# Side-chain replacements in a minibinder against a Sphingobacterium protein

The target was a glyoxalase/fosfomycin resistance/dioxygenase domain-containing protein from Sphingobacterium.

Target sequence: MKITGGKNIAIKVPVSKYQETVDFYTRTLGLQASEIHTPDHPTVKKSTKIFFGDNTLWLDATEQVSRTEAWFELLTDNLAETEEHLQRANIAFEDDLEQIPAHMHWIKDRSETYLS

Starting binder sequence: GVVVFDAGKDFKKLKSFLESLKFPDNKDAKGKDKLSARFELDADAFSKEEIQELLKSGNPHALFMGAILLAFAAVNALN

Modelled complex:
């Protein structure tokens, strides 16, 4: 099996810190960015897509976090073998059902946005 | 489906994980299954020395994480 980092990195930011974080990357660092509004998304109301070298950095405004979270996209050529490997390394897995509505919506939106 | 794993706030675990990732190859993205690695990060959970250790890594994912944490420290200082 081969595990690699994907193109996408998402940072979940409390709504109260969203704009100043966006301003840091766009004004202070001068990076190119595009704001995406997701009013129907259950947890992420808006997001800023930042072009960051060969990667895309997503700054997501959400009320579901009290502290910053980073989400790294990973790619694998063998999902079942990867899951076994992570379990043997004693890595905790989150319940897919608790993550599926927000996580799947979020990933689908990002795929449609950045695959174009 | 999609699997999310939680690495928590352990700096040594975070750095080791990020440094184990290979640099992205866009050609390898097609036809691959995706996972998400979730890290709960407090802007003040890591010392300046720990953030500098990420920034000095030769690994681009560690560099991105170090840059993110430094940006949060700068934003918090500005109020």
């Amino acid at each position: 099996m081969k595990i690699t980092g994907g193109k996408n990195i998402a940072i979940k930011v409390p709504v109260s810190k969203y704009q100043e974080t966006v301003d840091f990357y766009t004004r202070t660092l001068g990076l190119q960015a595009s704001e995406i509004h997701t009013p129907d998304h259950p947890t992420v109301k808006k997001s800023t897509k930042i072009f960051f070298g060969d990667n895309t950095l997503w700054l997501d405004a959400t009320e579901q976090v009290s502290r910053t979270e980073a989400w790294f996209e990973l790619l694998t050529d063998n999902l079942a073998e990867t899951e076994e490997h992570l379990q043997r390394a004693n890595i905790a897995f989150e319940d897919d059902l608790e993550q599926i509505p927000a996580h799947m919506h979020w990933i689908k939106d990002r795929s449609e946005t950045y695959l174009s | 489906g999609v699997v999310v794993f939680d690495a928590g706030k352990d700096f040594k675990k975070l750095k080791s994980f990020l440094e184990s990732l290979k640099f992205p190859d866009n050609k390898d993205a097609k036809g691959k299954d995706k996972l998400s690695a979730r890290f709960e990060l407090d802007a003040d959970a890591f010392s300046k020395e720990e953030i500098q250790e990420l920034l000095k890594s030769g690994n681009p994912h560690a560099l991105f994480m170090g840059a993110i944490l430094l940006a949060f420290a700068a934003v918090n200082a500005l109020n």

All structures and outcomes described here were computed, and none was measured.

## 1. Val3 to Ile

Val3, in the binder's first strand, rested against target Glu83 and Phe93. Changing it to Ile left predicted binding level with that of the parent sequence, meaning the best design so far. The longer side chain kept only the Phe93 contact, and the replacement was dropped.

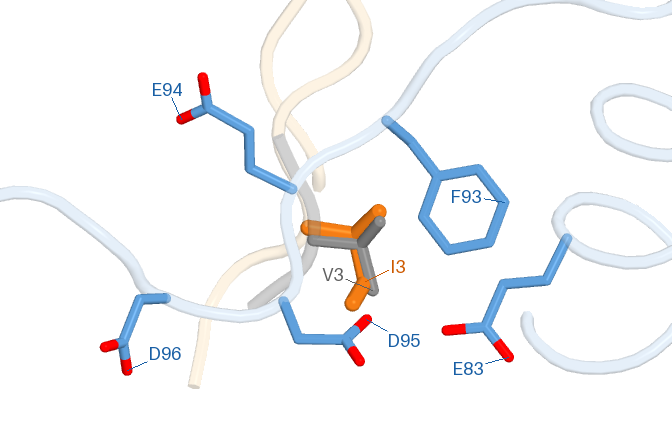
Binder Val3 to Ile near target Glu83 and Phe93, with the old side chain gray, the new one orange and target residues blue. The close-ups each come from a single predicted structure, whose polar contacts are dashed; only those that persist from model to model count as bonds in the text.

## 2. Lys13 to Leu and Lys34 to Val

Binder Lys13, in the first helix, grazed target Ile91, while Lys34, in the second strand, touched target Leu75 and formed a salt bridge with Glu73. Replacing both made no appreciable difference to the prediction, so the parent sequence stayed. Leu13 remained peripheral, and Val34 met target Ile107. The salt bridge may have been dispensable, or new contacts may have offset its loss.

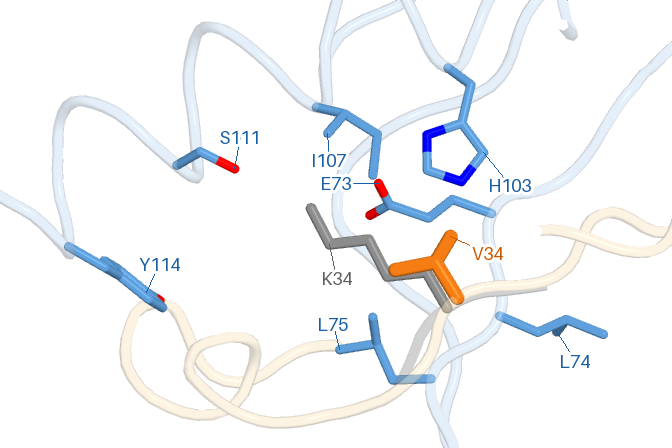
Binder Lys34 to Val, with target Glu73, Leu75 and Ile107.

## 3. Leu21 to Ala and Asp28 to Leu

This step changed two binder loop residues: Leu21, which lay against target Leu74, and Asp28, which brushed target Leu75. The variant was predicted to bind more weakly and was set aside. It could not be placed reliably on the target, so lost hydrophobic packing at position 21 is only a possible cause.

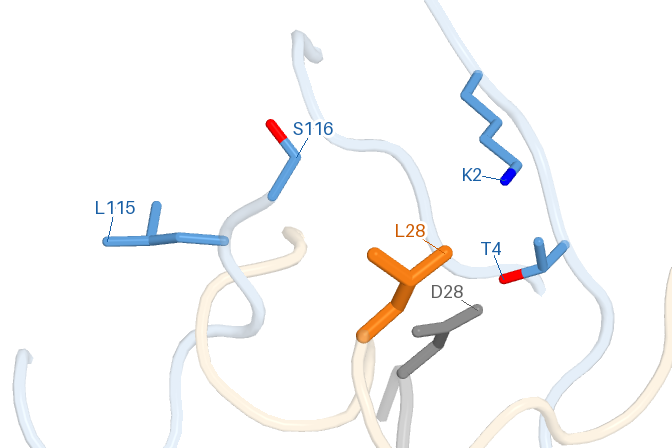
Binder Asp28 to Leu, with target Lys2, Thr4 and Leu115.

## 4. Leu21 to Trp and Asp28 to Met

The same binder residues, beside target Leu74 and Leu75, became Trp and Met. This pair was expected to hurt as well and was discarded, again without a dependable model of the complex. Setbacks with both smaller and larger side chains suggest that leucine fitted position 21, although Asp28 changed each time too.

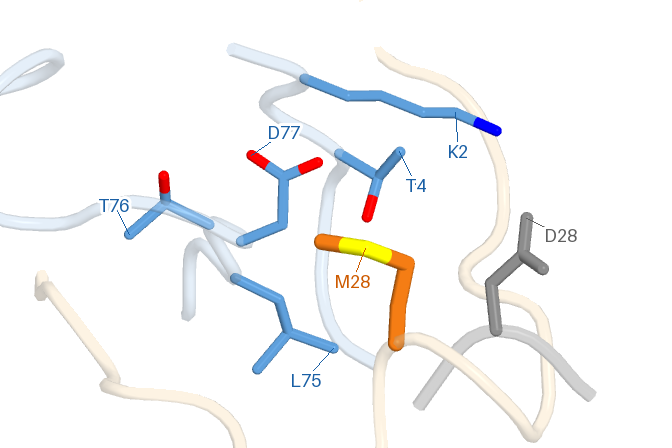
Binder Asp28 to Met, with target Thr4, Leu75 and Asp77.

## 5. Lys13 to Tyr

Binder Lys13, only just in reach of target Ile91, was now replaced alone. Predicted binding hardly moved, and Lys stayed. The tyrosine ring did settle against Ile91, but extra packing at this edge apparently counted for little.

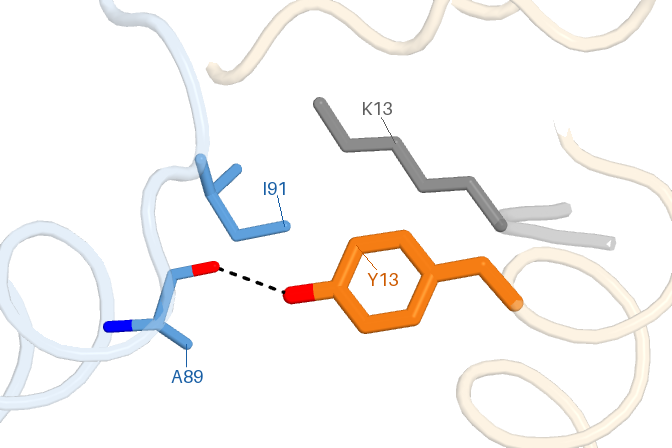
Binder Lys13 to Tyr, with target Ala89 and Ile91.

## 6. Val4 to Met and His61 to Met

Val4, in the binder's first strand, touched target Glu94, and His61, in its third helix, touched target Phe72. The two methionines were expected neither to help nor to hurt and were not retained. Met4 added contact with target Trp71 and a backbone hydrogen bond to Glu94, while Met61 also reached target Ile9. Binder Asp42 lost its salt bridge to target Arg67, perhaps cancelling those gains.

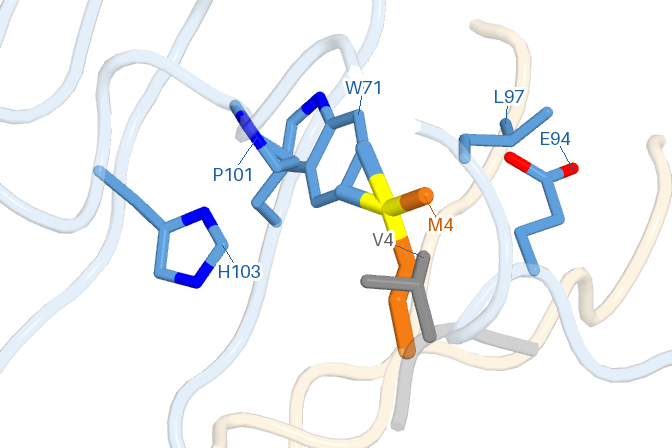
Binder Val4 to Met, with target Trp71 and Glu94.

## 7. Asp6 to Arg

This replacement reversed the charge of binder Asp6, a loop residue that skimmed target Ala92. The prediction was essentially unchanged, and the parent sequence stood. The modelled placement was too uncertain to say what the arginine touched.

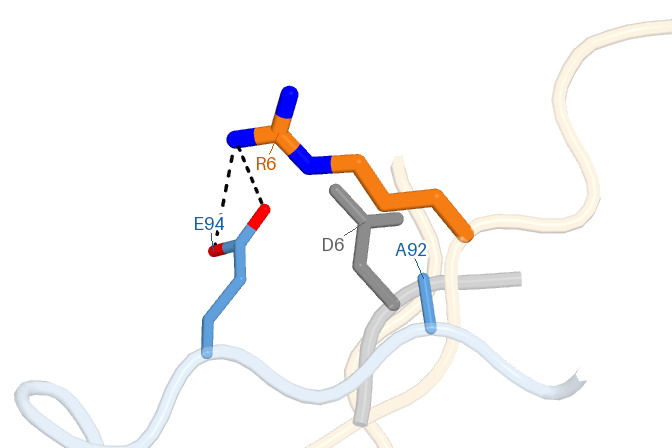
Binder Asp6 to Arg, with target Ala92 and Glu94.

## 8. Ser36 to Gln and Asn76 to Asp

Ser36, in the binder's second strand, sat against target Trp71, and Asn76, in its third helix, hydrogen-bonded to target Lys17. The variant was predicted to bind about as well as the parent sequence and was not adopted. Gln36 additionally reached target Ile100, and Asp76 formed a salt bridge with Lys17. Trading one polar link to that lysine for another may have offered little.

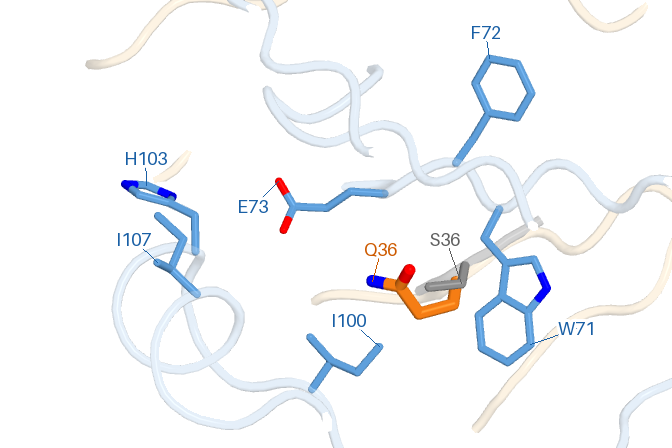
Binder Ser36 to Gln, with target Trp71 and Ile100.

## 9. Lys34 to Ile and Phe72 to Glu

Binder Lys34 paired with target Glu73 and touched Leu75. The binder's own Phe72, in the third helix, leaned on target Val13 and Thr68. With both replaced, the design was predicted to bind more tightly and became the parent sequence.

Ile34 contacted target Arg110, while Glu72 only grazed Thr68. Elsewhere, binder Ser36 gained a hydrogen bond to target Trp106, and binder Ala74 met target Phe24. Isoleucine suits strands, and removing a bulky ring may have let the helix settle. However, valine also suits strands and brought no gain in step 2, and neither replacement was tested alone.

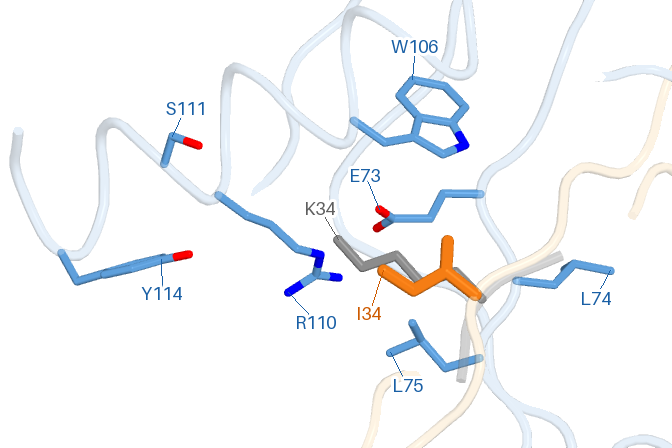
Binder Lys34 to Ile, with target Glu73, Leu75 and Arg110.

## 10. Lys22 to Leu and Asp33 to Leu

Binder Lys22 lay in the loop, lightly touching target Thr4 and Gly5. Binder Asp33, in the second strand, made a backbone hydrogen bond to target Thr76 and contacted Leu79. The two leucines were expected to hurt badly and were rejected. No trustworthy complex emerged to explain why, though swapping two charges for hydrophobic groups could have disturbed the loop or its entry into the strand.

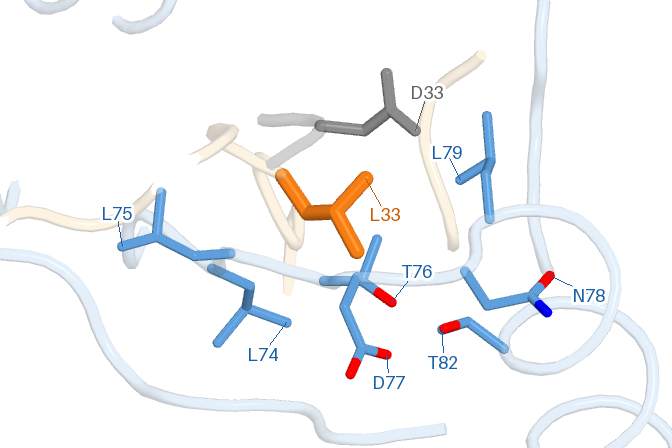
Binder Asp33 to Leu, with the variant laid onto the earlier design's pose beside target Thr76 and Leu79.

## 11. Pro24 to Ala

In the parent sequence, the binder's loop residue Pro24 made only glancing contact with target Thr4 and Gly5. Alanine here was expected to help, and it was carried forward.

Ala24 formed a backbone hydrogen bond with target Gly5. Proline has no amide hydrogen to donate and restricts the backbone's shape, so removing it probably freed the loop to pair with the target. Because this replacement came alone, the gain can be assigned to it.

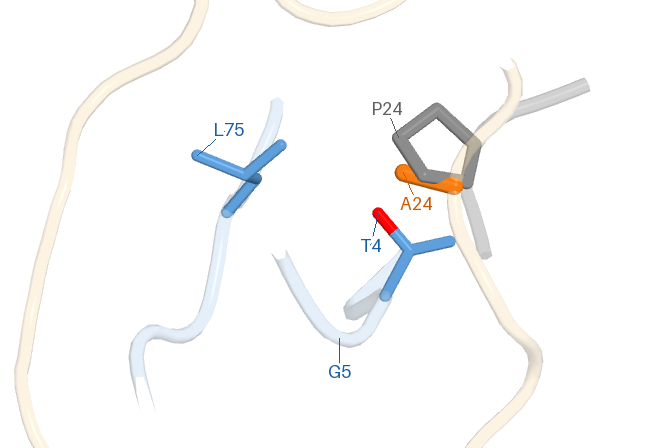
Binder Pro24 to Ala, with target Thr4, Gly5 and Leu75.

## 12. Asn26 to Asp and Phe64 to Ala

Binder Asn26, in the loop, had no consistent partner at this point. Binder Phe64, in the third helix, lay among target Ile9, Phe52, Asn55 and Phe72. The double replacement was predicted to bind far more tightly, making it the new parent sequence.

Asp26 formed a salt bridge with target Lys7, which binder Phe23 now touched as well. Ala64 kept only the contact with target Phe52. The charge pair may have anchored the loop, and the phenylalanine may have been crowding the interface despite its many neighbors. Their separate contributions are unknown.

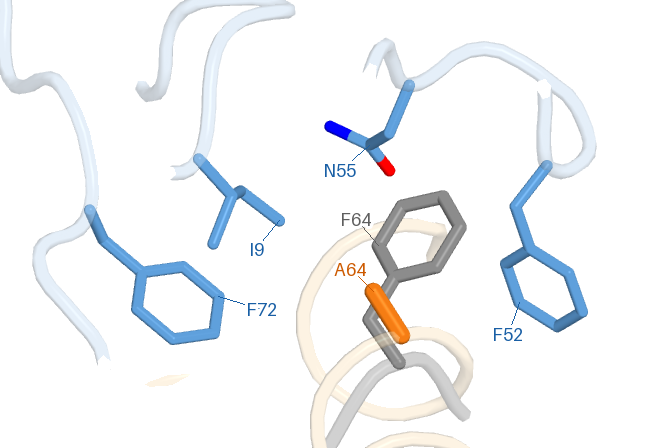
Binder Phe64 to Ala, with target Ile9, Phe52, Asn55 and Phe72.

## 13. Val4 to Trp

Binder Val4 now made a backbone hydrogen bond to target Ala92. Tryptophan left the expected binding much as it was and was not kept. It preserved that bond and added packing against Ala92. As in step 6, a larger side chain brought no gain, plausibly because this position worked mainly through its backbone.

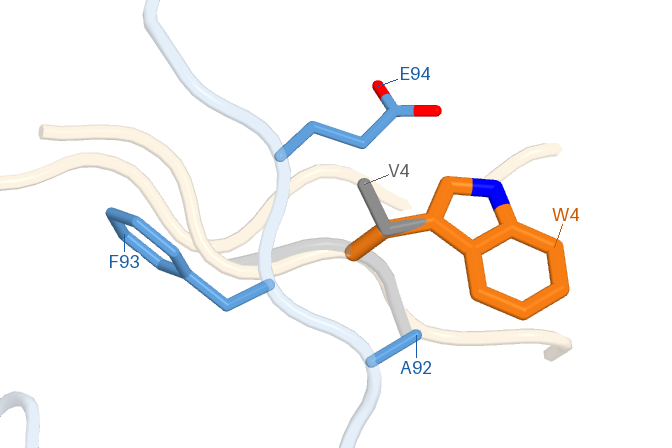
Binder Val4 to Trp, with target Ala92, Phe93 and Glu94.

## 14. Leu21 to His and Ile34 to Glu

Binder Leu21 rested on target Gly5 and Leu74, while binder Ile34 sat loosely beside target Glu73, Leu74 and Leu75. The variant was predicted to bind far more weakly, so the parent sequence remained. Its position on the target was unresolved. Histidine may have spoiled a hydrophobic contact, and glutamate may have been repelled by target Glu73, but neither could be singled out.

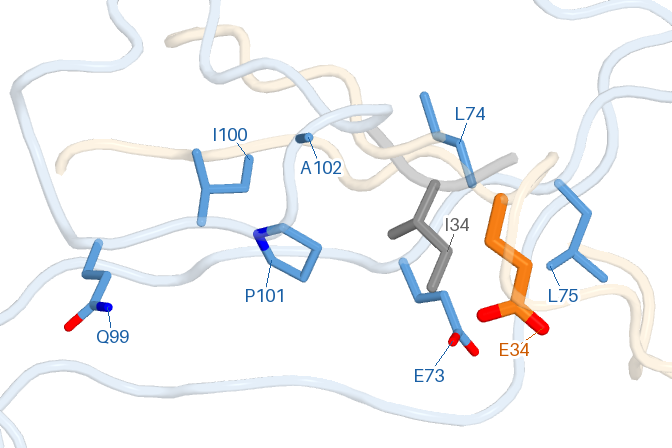
Binder Ile34 to Glu, with target Glu73, Leu74 and Leu75.

## 15. Ser36 to Leu

By now, binder Ser36 only brushed target Trp71, Phe72 and Trp106. Leucine was expected to hurt and was left behind. It packed against target Trp71, His103 and Trp106, but the salt bridge from binder Asp42 to target Arg67 disappeared. That bridge also vanished in step 6 without a net penalty, so the contacts do not fully explain the result. Branched leucine may have fitted less easily than the flexible glutamine of step 8.

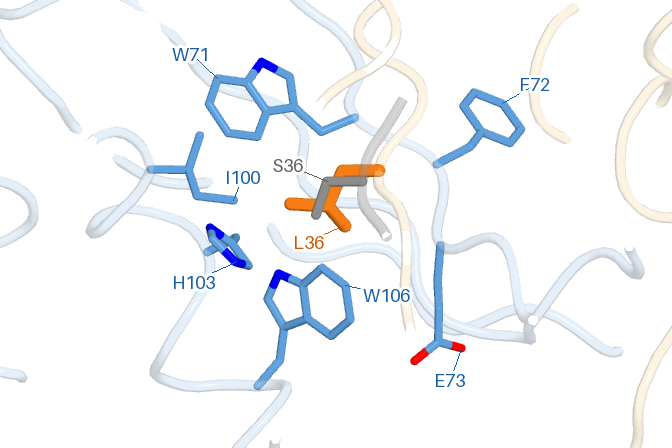
Binder Ser36 to Leu, with target Trp71, His103 and Trp106.

## 16. Leu18 to Tyr

Leu18, in the binder's first helix, pressed against target Phe72. With tyrosine there, the design was predicted to bind more weakly, and leucine was retained. Tyr18 hydrogen-bonded to the backbone of target Phe72 and Glu73 and reached Leu74. Meanwhile, binder Leu21 lost its packing on target Leu74, as did binder Asp26 on target Lys7, suggesting that the larger ring displaced the loop.

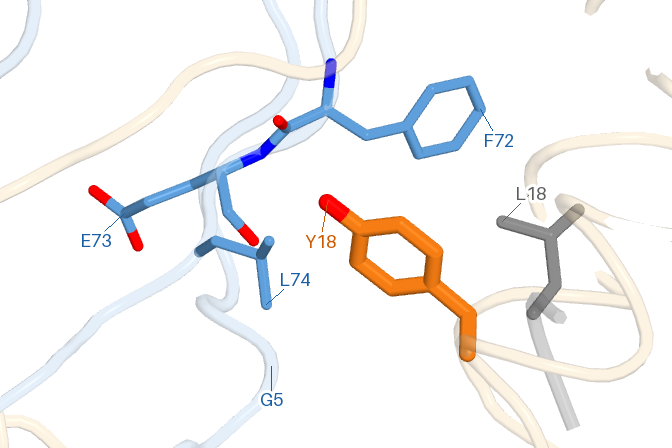
Binder Leu18 to Tyr, with target Phe72, Glu73 and Leu74.

## The final design and what the target favors

The best design came from step 12 and was predicted to bind far more tightly than the start, with a confidently modelled interface. It carried Pro24 to Ala, Asn26 to Asp, Lys34 to Ile, Phe64 to Ala and Phe72 to Glu.

Final binder sequence: GVVVFDAGKDFKKLKSFLESLKFADDKDAKGKDILSARFELDADAFSKEEIQELLKSGNPHALAMGAILLAEAAVNALN

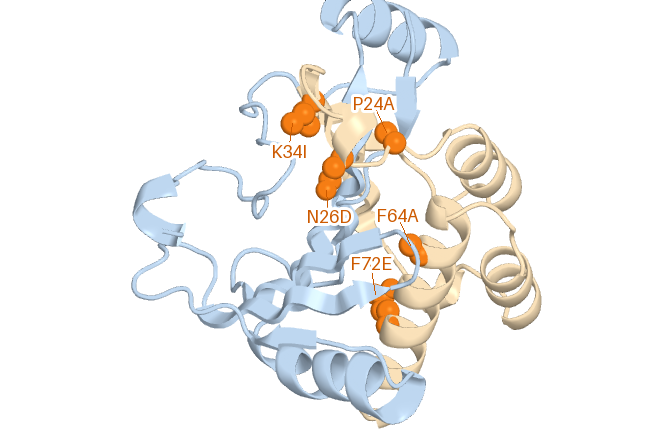
The whole final complex, with the target pale blue, the binder pale orange and side chains that differ from the start as orange spheres.

The predictions favor a binder built around backbone pairing. Binder Asp33, Leu35, Ala37, Phe39 and Leu41 paired with target Thr76, Leu74, Phe72, Ala70 and Thr68, respectively. The binder's first strand bonded to target Ala92 and Glu94, and its loop bonded to target Gly5, favoring alanine over proline at position 24.

Around that framework, they favor moderately sized hydrophobic residues: binder Leu18, Met65 and Ile68 on target Phe72, and binder Leu21 on target Leu74. Small alanines at binder positions 64, 67, 71 and 74 faced target Phe52, Phe24 and Tyr25. Complementary charges linked binder Asp26 to target Lys7, binder Arg38 to target Glu69 and Glu94, and binder Asp42 to target Arg67. Many of these positions were never varied, and binder Asp26 with Ala64, like Ile34 with Glu72, was supported only as a pair.

On the binder, the predictions argue against tyrosine at 18 and leucine at 36, both of which added local contacts yet were expected to hurt. Paired replacements also warn, less specifically, against losing Leu21, placing glutamate at 34, or turning Lys22 and Asp33 into leucines.